# Fitting a helical minibinder to a Bacillus VOC family protein

The surface this binder covers on its target, a VOC family protein from Bacillus, has several textures. Strands form a floor of aromatic, aliphatic and polar side chains, methionine-rich helices rise beside it, and loops line the edges with exposed backbone and scattered hydrophobic residues.

Target sequence: MEIKRITRKEFESFPKFKNVEEAIKFFKEKYGDHFMEQGLGPFEEFELGKYYHHLLVLDKEGLKRMSEWMIKNNRLTFPEDSYSETKGMNESVQAIFIFENGRVQVSNLAEE

The starting binder, 79 residues long: MSEVIRDLLEVLESASPDVAEIVKEYVKKGKSLSEAIKIAAEAAAEKQGVDEEDKPTVTALLKEVLIKMLKKHRRRKRR

In silico complex, binder last:
């Protein structure tokens, strides 16, 4: 149910991708069902270009608890006791940005 | 205003009126559904005081939650 956060060293070892499809294939093969594709996009970031915003799910149960709580309670905030104690975001997911040219950015890389 | 964007605003008004007001301004400027959801997620993260280093991750999570809330809301209206 859990996988380790992508480190800076691991990120730097990723191959160069020619396009979005090549990058998505890489993440699906490497991380399996921990790689969650979002159904929206592309988005545009000023000066960086168009991208798709995906998740690497580090802790499936943690993500499930947070998302289901928000939906059930109709709120866009984390539960106060869960957010302050668990830092659920940092322990449950990492954001993966895949640009139309195949460039990738990963949030909250673990330090080496 | 499109039906799906109106449904999004209904979800936002119920879940976070302050975020709904922000998104309304952008929708008036002609932003797409995808942009409206991005703006909503960013505003919600900002409102919670999320650290800058965590904002990309929190925003991505909130986008997923908003998509699910919107789908749930639209299914209820269609019966």
């Amino acid at each position: 149910m859990e996988i380790k956060r992508i480190t800076r060293k691991e990120f730097e070892s990723f191959p160069k991708f020619k396009n979005v499809e090549e990058a998505i294939k890489f993440f699906k093969e490497k991380y399996g069902d921990h790689f969650m594709e979002q159904g929206l996009g592309p988005f545009e970031e000023f000066e960086l270009g168009k991208y798709y915003h995906h998740l690497l799910v580090l802790d499936k149960e943690g993500l499930k608890r947070m998302s289901e709580w928000m939906i059930k309670n109709n709120r866009l905030t984390f539960p106060e006791d869960s957010y302050s104690e668990t830092k659920g975001m940092n322990e449950s997911v990492q954001a993966i940005f895949i640009f139309e040219n195949g460039r990738v950015q990963v949030s909250n890389l673990a330090e080496e | 205003m499109s039906e799906v964007i109106r449904d999004l605003l209904e979800v936002l008004e119920s879940a976070s009126p302050d975020v709904a007001e922000i998104v309304k301004e952008y929708v008036k400027k002609g932003k797409s559904l995808s942009e409206a959801i991005k703006i909503a997620a960013e505003a919600a993260a900002e409102k919670q005081g999320v650290d800058e280093e965590d904002k990309p991750t929190v925003t991505a999570l909130l986008k997923e939650v908003l998509i699910k809330m919107l789908k749930k809301h639209r299914r209820r209206k269609r019966r």

The binder's fourth helix runs across the strands and helices, its third helix meets the loops on either side, and its first helix reaches the target's N74. All structures and binding effects described here come from computation, and none has been measured.

Each trial makes one or two swaps in the template, meaning the best design so far, and is compared with it. Swapped residues always belong to the binder, and the partners they touch belong to the target.

## Helix 4 and its neighbors

Trial 1 is P56E + V65I, both in helix 4. P56 rests on the target's F97 and hydrogen bonds through its backbone to H53, while V65 lies against S67 and M70. Predicted binding is about the same. E56 keeps F97 and trades the H53 bond for one to S107, and I65 keeps valine's partners, so the changes may simply balance. The template stays.

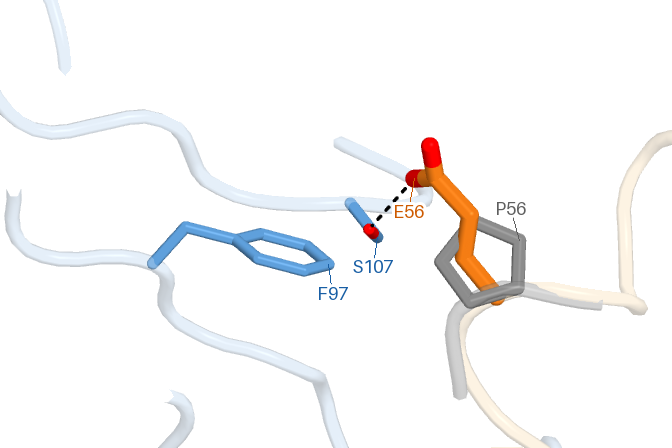
P56E near F97 and S107, with the old side chain in gray, the new one in orange and target residues in blue. The close-ups each come from a single predicted structure, whose polar contacts are dashed; a bond that most other predictions lack is treated as absent in the text.

Trial 2 makes Q48F + E64T. Q48, in helix 3, lies along the target's T77 and F78 and hydrogen bonds to the F78 backbone; E64 leans on M36. The pair is computed to be unfavorable. F48 adds M89 but cannot make the hydrogen bond, and T64 leaves M36 to bond with Q38, which loses its bond to the binder's A60. Either a bulky ring at the loop or a shorter reach at 64 could be responsible.

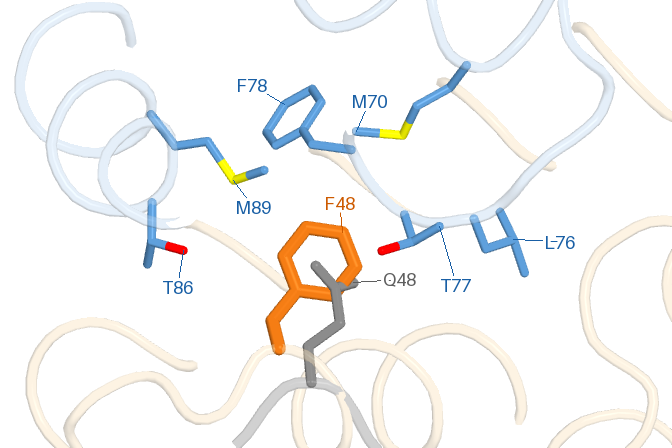
Q48F among the target's L76, T77, F78 and M89.

In trial 3, E35A + L62I, the old glutamate only grazes the target's F43, while the leucine sits against M70 and L76. The prediction hardly moves. A35 has no lasting partner and I62 only skims leucine's, which suggests some slack at both positions. Neither swap is kept.

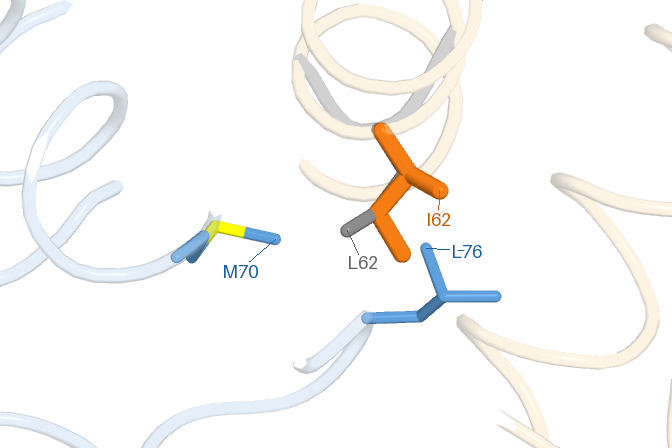
L62I beside the target's M70 and L76.

Trial 4 changes the start of helix 4 with E53F + D54E. The backbone of E53 hydrogen bonds to the target's N108, and D54 bonds to both N90 and N108. This design is predicted to bind worse. The binder shifts, with F53 on F97, E54 on M89 and those hydrogen bonds gone. The new nonpolar contacts apparently do not make up for the polar ones that helped position the helix.

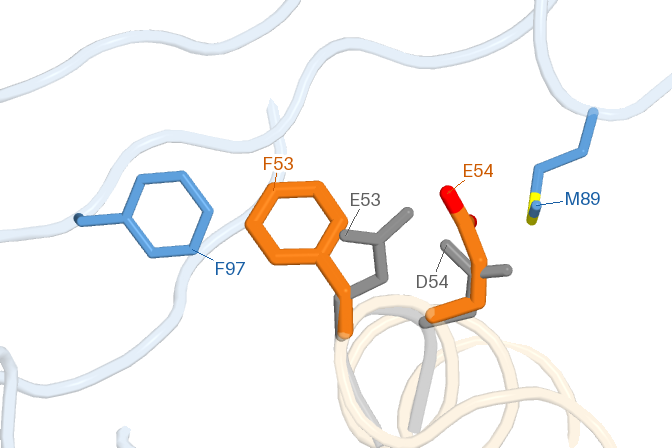
E53F + D54E near the target's M89 and F97, with the old binder laid onto the new pose.

## The glycine-rich loop and the strand floor

Trial 5 is a single swap in helix 3, S34D, where serine touches the target's F43. It is computed to be favorable. D34 lies against L40 and hydrogen bonds to the backbone of G41, and the binder's T59 picks up H53. A carboxylate is a good acceptor for an exposed backbone NH, which likely helps fasten the helix to this loop. S34D enters the template.

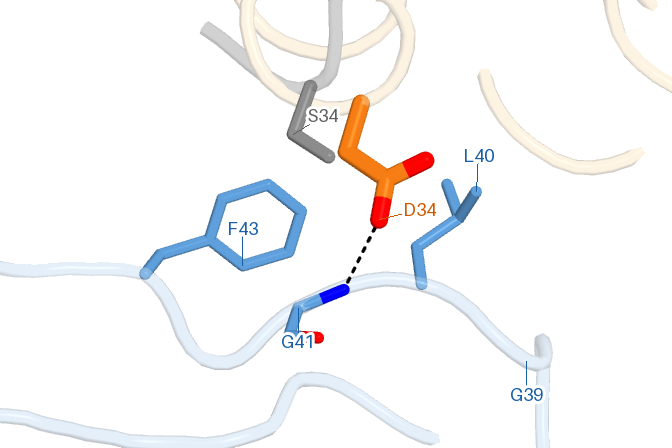
S34D at the target's L40, G41 and F43.

Trial 6 tries A44K + A60I. A44, in helix 3, touches the target's L76; A60, in helix 4, sits over H53 and L55 with a backbone hydrogen bond to Q38. Predicted binding gets worse. I60 adds A95 but loses the Q38 bond, and K44 only brushes L76 and T77. Both alanines lie close to the target, so larger side chains may disturb the fit.

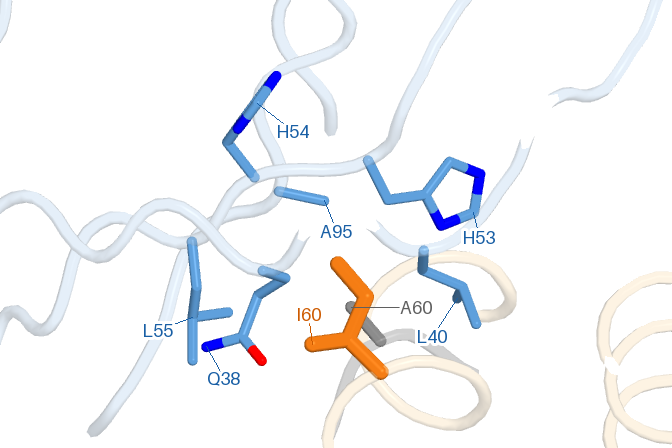
A60I over the target's Q38, H53, L55 and A95.

Next, trial 7 combines E35F + E42L in helix 3. E35 is at the fringe of the target's F43, and E42 is near the like charge of its E45. The result is computed to be strongly unfavorable. F35 finds no stable partner, L42 hardly reaches F43, and the binder's D34 loses its bond to G41. Removing a repulsion might be expected to help, and the contacts do not fully explain so large a drop.

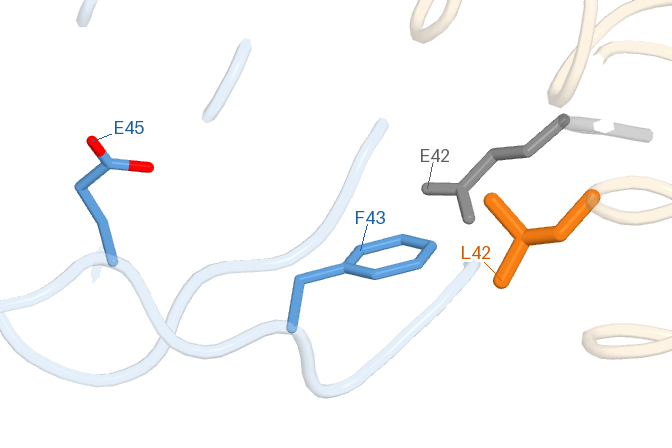
E42L near the target's F43 and E45.

Trial 8 is T57Y alone. This helix 4 threonine touches the target's V93 and hydrogen bonds to N108. The variant is predicted to bind far worse. Y57 spreads across L55, N90, V93 and A95 and bonds to S107, but the binder's D54 loses N108 and its D34 loses G41. The ring is probably too large for the site, making local contacts at the expense of the wider fit.

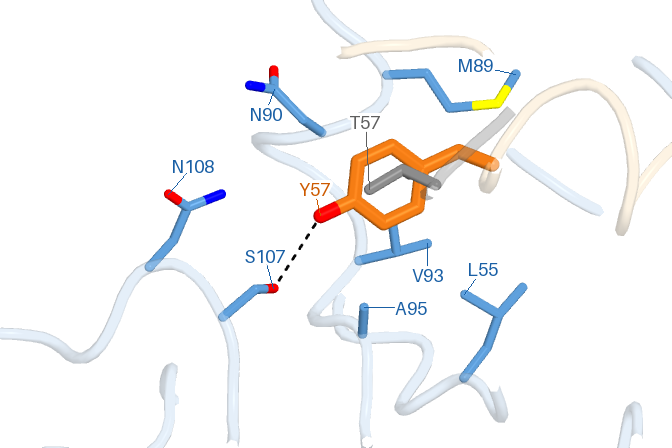
T57Y among the target's L55, N90, V93, A95, S107 and N108.

## The middle of helix 4 and the rim

Trial 9 pairs E35A + L61A. E35 has only its glancing contact with F43, whereas L61 reaches the target's L63, M70 and M89. Binding is computed to be essentially unchanged. A35 again has no partner, and A61 retains only M89. Leucine seems to contribute less to this hydrophobic pocket than its contacts suggest. The template stands.

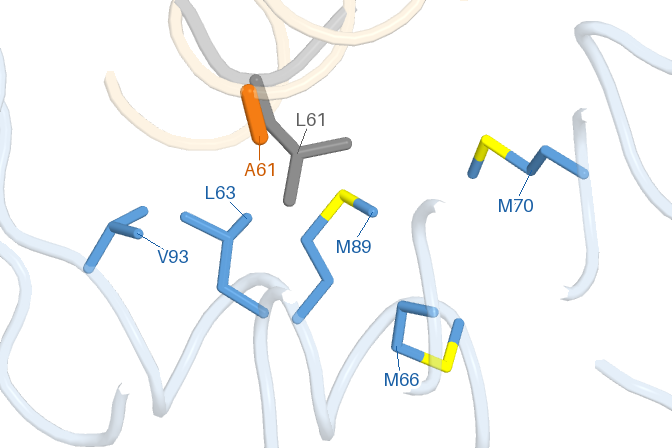
L61A facing the target's L63, M66, M70, M89 and V93.

Trial 10 makes K38F + A60S. K38 lies on the target's F43 and forms a salt bridge with E45, while A60 contacts H53, L55 and Q38. The combination is computed to be unfavorable. F38 keeps F43 but gives up the salt bridge, and S60 holds only L55. The lost charge pair could be the cause, as could a hydroxyl in a close, partly nonpolar spot.

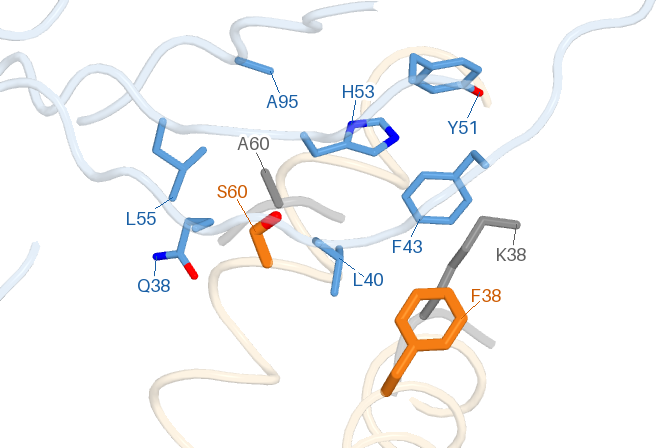
K38F + A60S with the target's Q38, F43, Y51, H53 and L55.

Trial 11, S14A + E53N, works at the rim. S14, in helix 1, hydrogen bonds to the target's N74 through both side chain and backbone, and E53 now makes only slight contact with N108. Predicted binding holds level, and neither swap is adopted. A14 keeps the backbone bond to N74 and N53 makes one to N108, so the main chain may matter most at these positions.

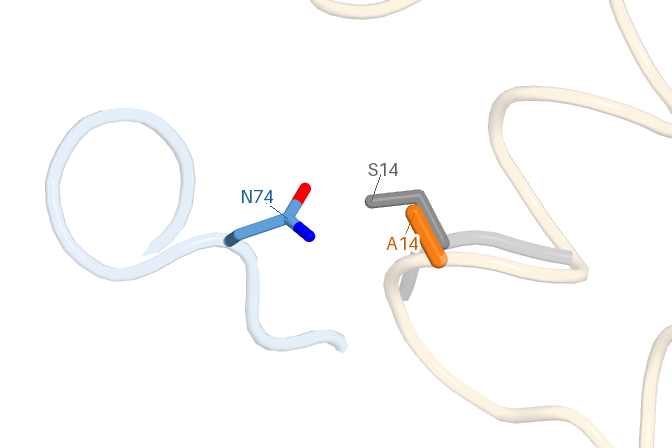
S14A next to the target's N74.

Trial 12 is L61G + K63A. L61 contacts the target's L63, M70 and M89, while K63 lies along Q38 and L40 and hydrogen bonds to H53. The design is predicted to bind better. G61 only skims L55, M89 and V93, and A63 scarcely meets Q38 and L40, but the binder's D34 and E35 both settle against F43. Removing bulk may let helix 3 seat more closely, though the gain cannot be assigned to either swap. Both are carried forward.

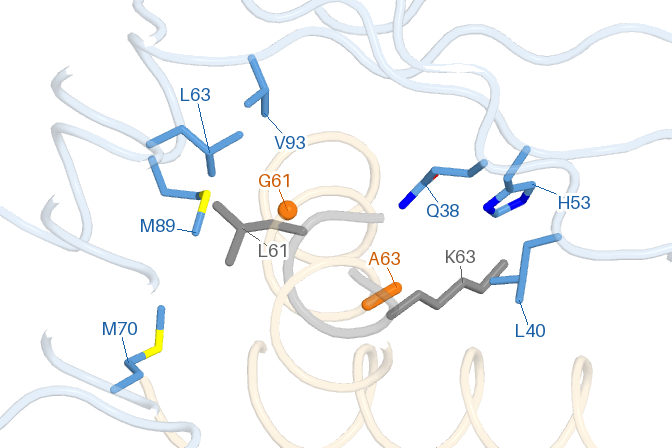
L61G + K63A near the target's Q38, L40, H53, L63, M70 and M89.

## The target's helices and the L76 loop

Trial 13 tries Q48G + K68Q. Q48 touches the target's T77 and hydrogen bonds to T86 and the F78 backbone; K68 rests on I71. The computed effect is neutral. G48 and Q68 keep only faint contact with T77 and I71, respectively. Glutamine's hydrogen bonds thus look dispensable, so their loss alone is unlikely to explain trial 2. The template is unchanged.

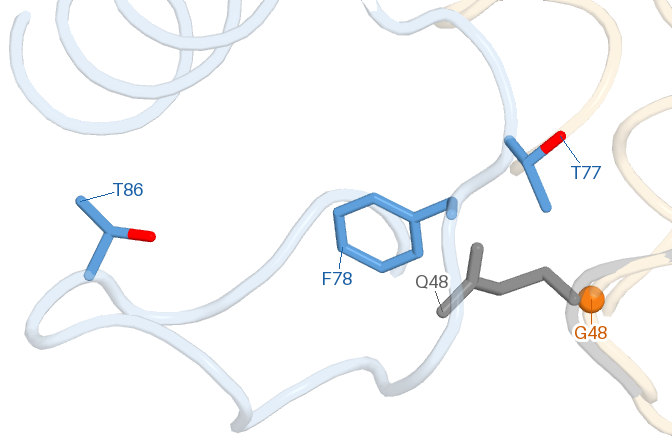
Q48G beside the target's T77, F78 and T86.

In trial 14, L66I + M69G, the old leucine touches the target's L76, and the methionine nestles among M70, I71, R75 and L76. Predicted binding is far worse. I66 keeps L76, but G69 retains just a trace of I71, and the binder's S14, A15 and A44 lose contacts with N74 or L76. Emptying the methionine's hydrophobic niche is the likely cause, although the swaps are not tested apart.

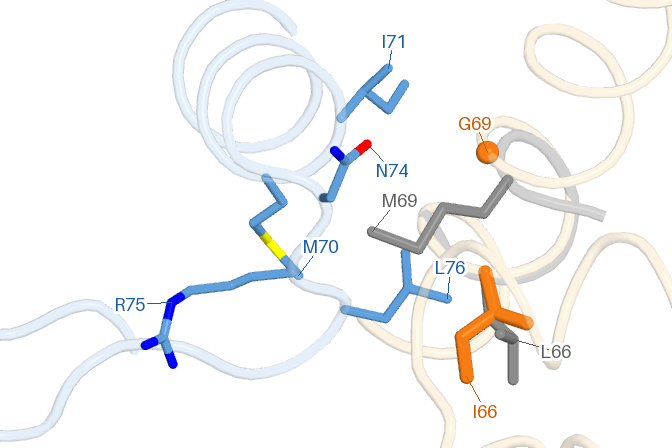
L66I + M69G against the target's M70, I71, N74, R75 and L76.

Trial 15 brings V65L + M69E. V65 lies against the target's S67 and M70, one helical turn from M69 in its niche. This pair is computed to be highly unfavorable. The binder cannot be placed reliably, so there are no new contacts to read. Burying a charge among nonpolar side chains would be costly, which fits the previous trial, but the larger L65 may also contribute.

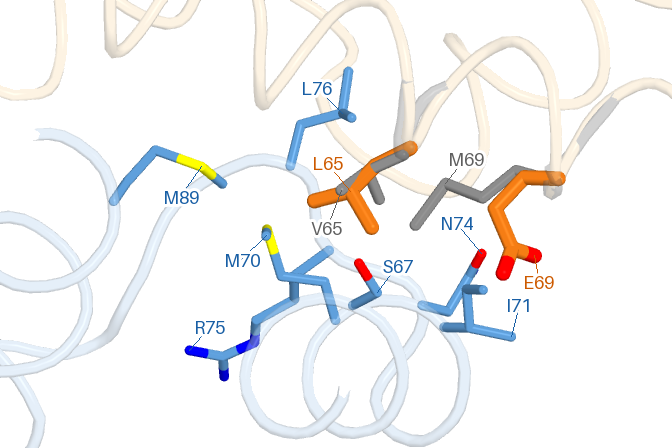
V65L + M69E near the target's S67, M70, I71 and L76, with the variant laid onto the earlier design's pose.

## Around M89

Trial 16 is V50A, in the loop between helices 3 and 4, where valine just reaches the target's T86. It makes no real difference to predicted binding and is not kept. A50 has no persistent contact, and there was probably little to lose.

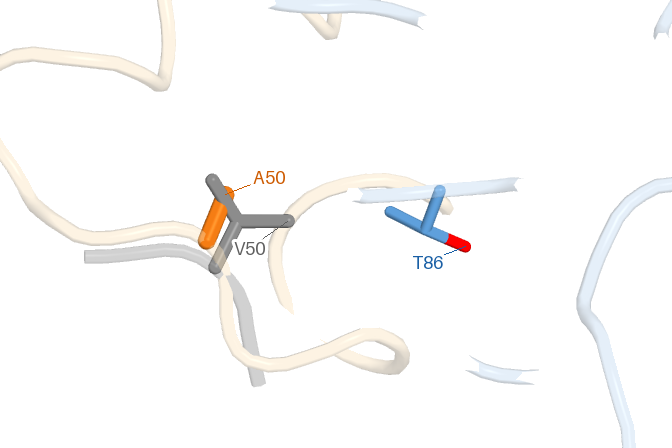
V50A near the target's T86.

Trial 17 combines D18E + G61F. D18, in helix 2, has no regular partner, and G61 lies at the edge of the target's L55, M89 and V93. The pair is computed to be favorable. E18 still makes no lasting contact, while F61 fits among L63, M66, M89 and V93, and the binder's Q48 and V58 gain M89. The ring is the likelier contributor, though it is not tested alone. Since leucine was dispensable here, the pocket may reward an aromatic shape more than hydrophobicity as such. Both swaps join the template.

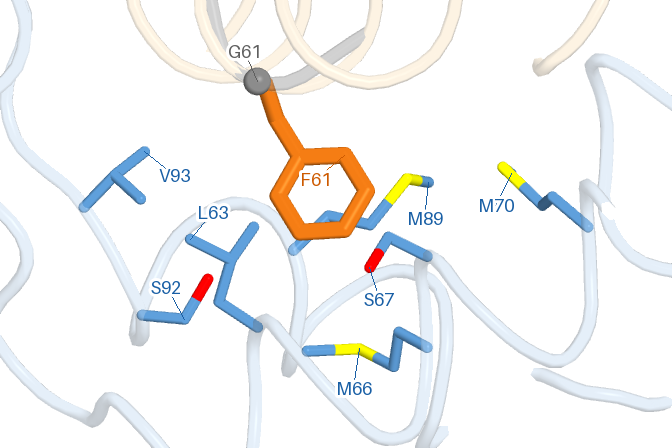
G61F among the target's L63, M66, M70, M89 and V93.

Trial 18 makes T57L + I67T. T57 touches the target's N90 and V93 and hydrogen bonds to S107 and N108, while I67 rests on L40. The variant is predicted to bind worse. L57 meets M89 and N108 without those bonds, and T67 lets go of L40. As with tyrosine, a larger residue at 57 seems to suit this polar corner poorly, but the lost L40 contact could matter too.

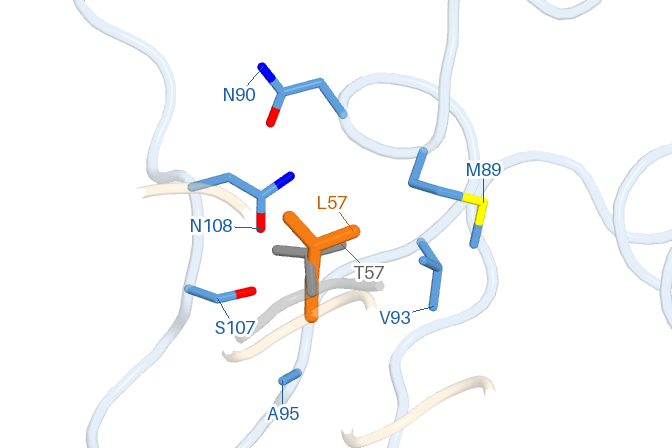
T57L near the target's M89, N90, V93, S107 and N108.

Trial 19 is Q48N + K68M. Q48 lies along the target's T77, F78 and M89 and bonds to T86 and the F78 backbone; K68 touches I71. Computed binding is much as before, so the template stays. N48 bonds to the backbones of L76 and F78, and M68 keeps I71. The shorter amide and the nonpolar chain appear to do much the same jobs as the originals.

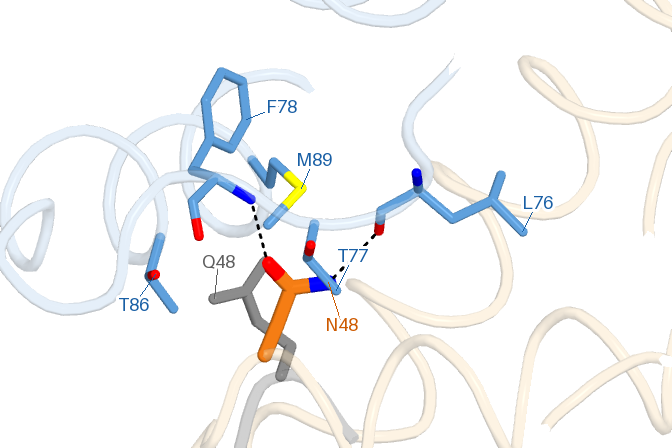
Q48N beside the target's L76, T77, F78, T86 and M89.

## What this target wants

The best design is the one from trial 17, carrying D18E + S34D + L61F + K63A relative to the start. It is predicted to bind far better than the starting binder, with a confidently modelled interface.

Its sequence: MSEVIRDLLEVLESASPEVAEIVKEYVKKGKSLDEAIKIAAEAAAEKQGVDEEDKPTVTAFLAEVLIKMLKKHRRRKRR

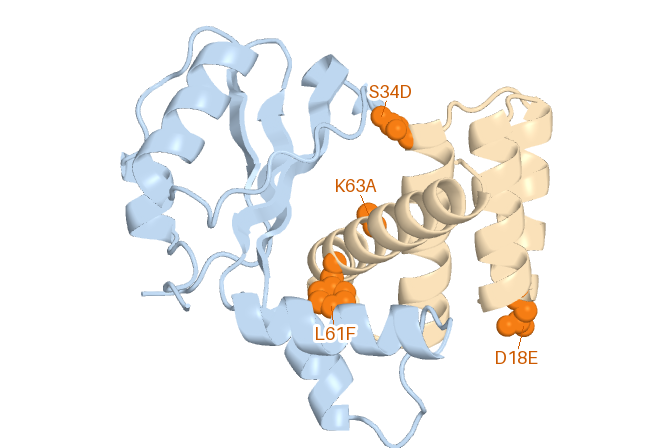
The final complex, with the target in pale blue, the binder in pale orange and side chains that differ from the start as orange spheres.

The predictions favor a helix 4 with hydrophobic side chains in two pockets: phenylalanine at binder position 61, among the target's L63, M66, M89 and V93, and methionine at 69, beside M70, I71 and L76. Short polar residues appear to position the binder, with aspartate at 34 for the target's G41 backbone, and aspartate at 54 and threonine at 57 for the region around N90, S107 and N108. They also favor retaining alanine at binder positions 44 and 60, lysine at 38 and the alanine introduced at 63, though these are tested only in pairs.

Binder positions 14, 50 and 68 look tolerant, and 48 accepts glycine or a shorter amide. The predictions argue against a bulky residue at 57, glycine or a negative charge at 69, and the combined hydrophobic swaps at 35 and 42. On this surface, a larger side chain seems to pay only where there is room for it and the rest of the binder stays seated.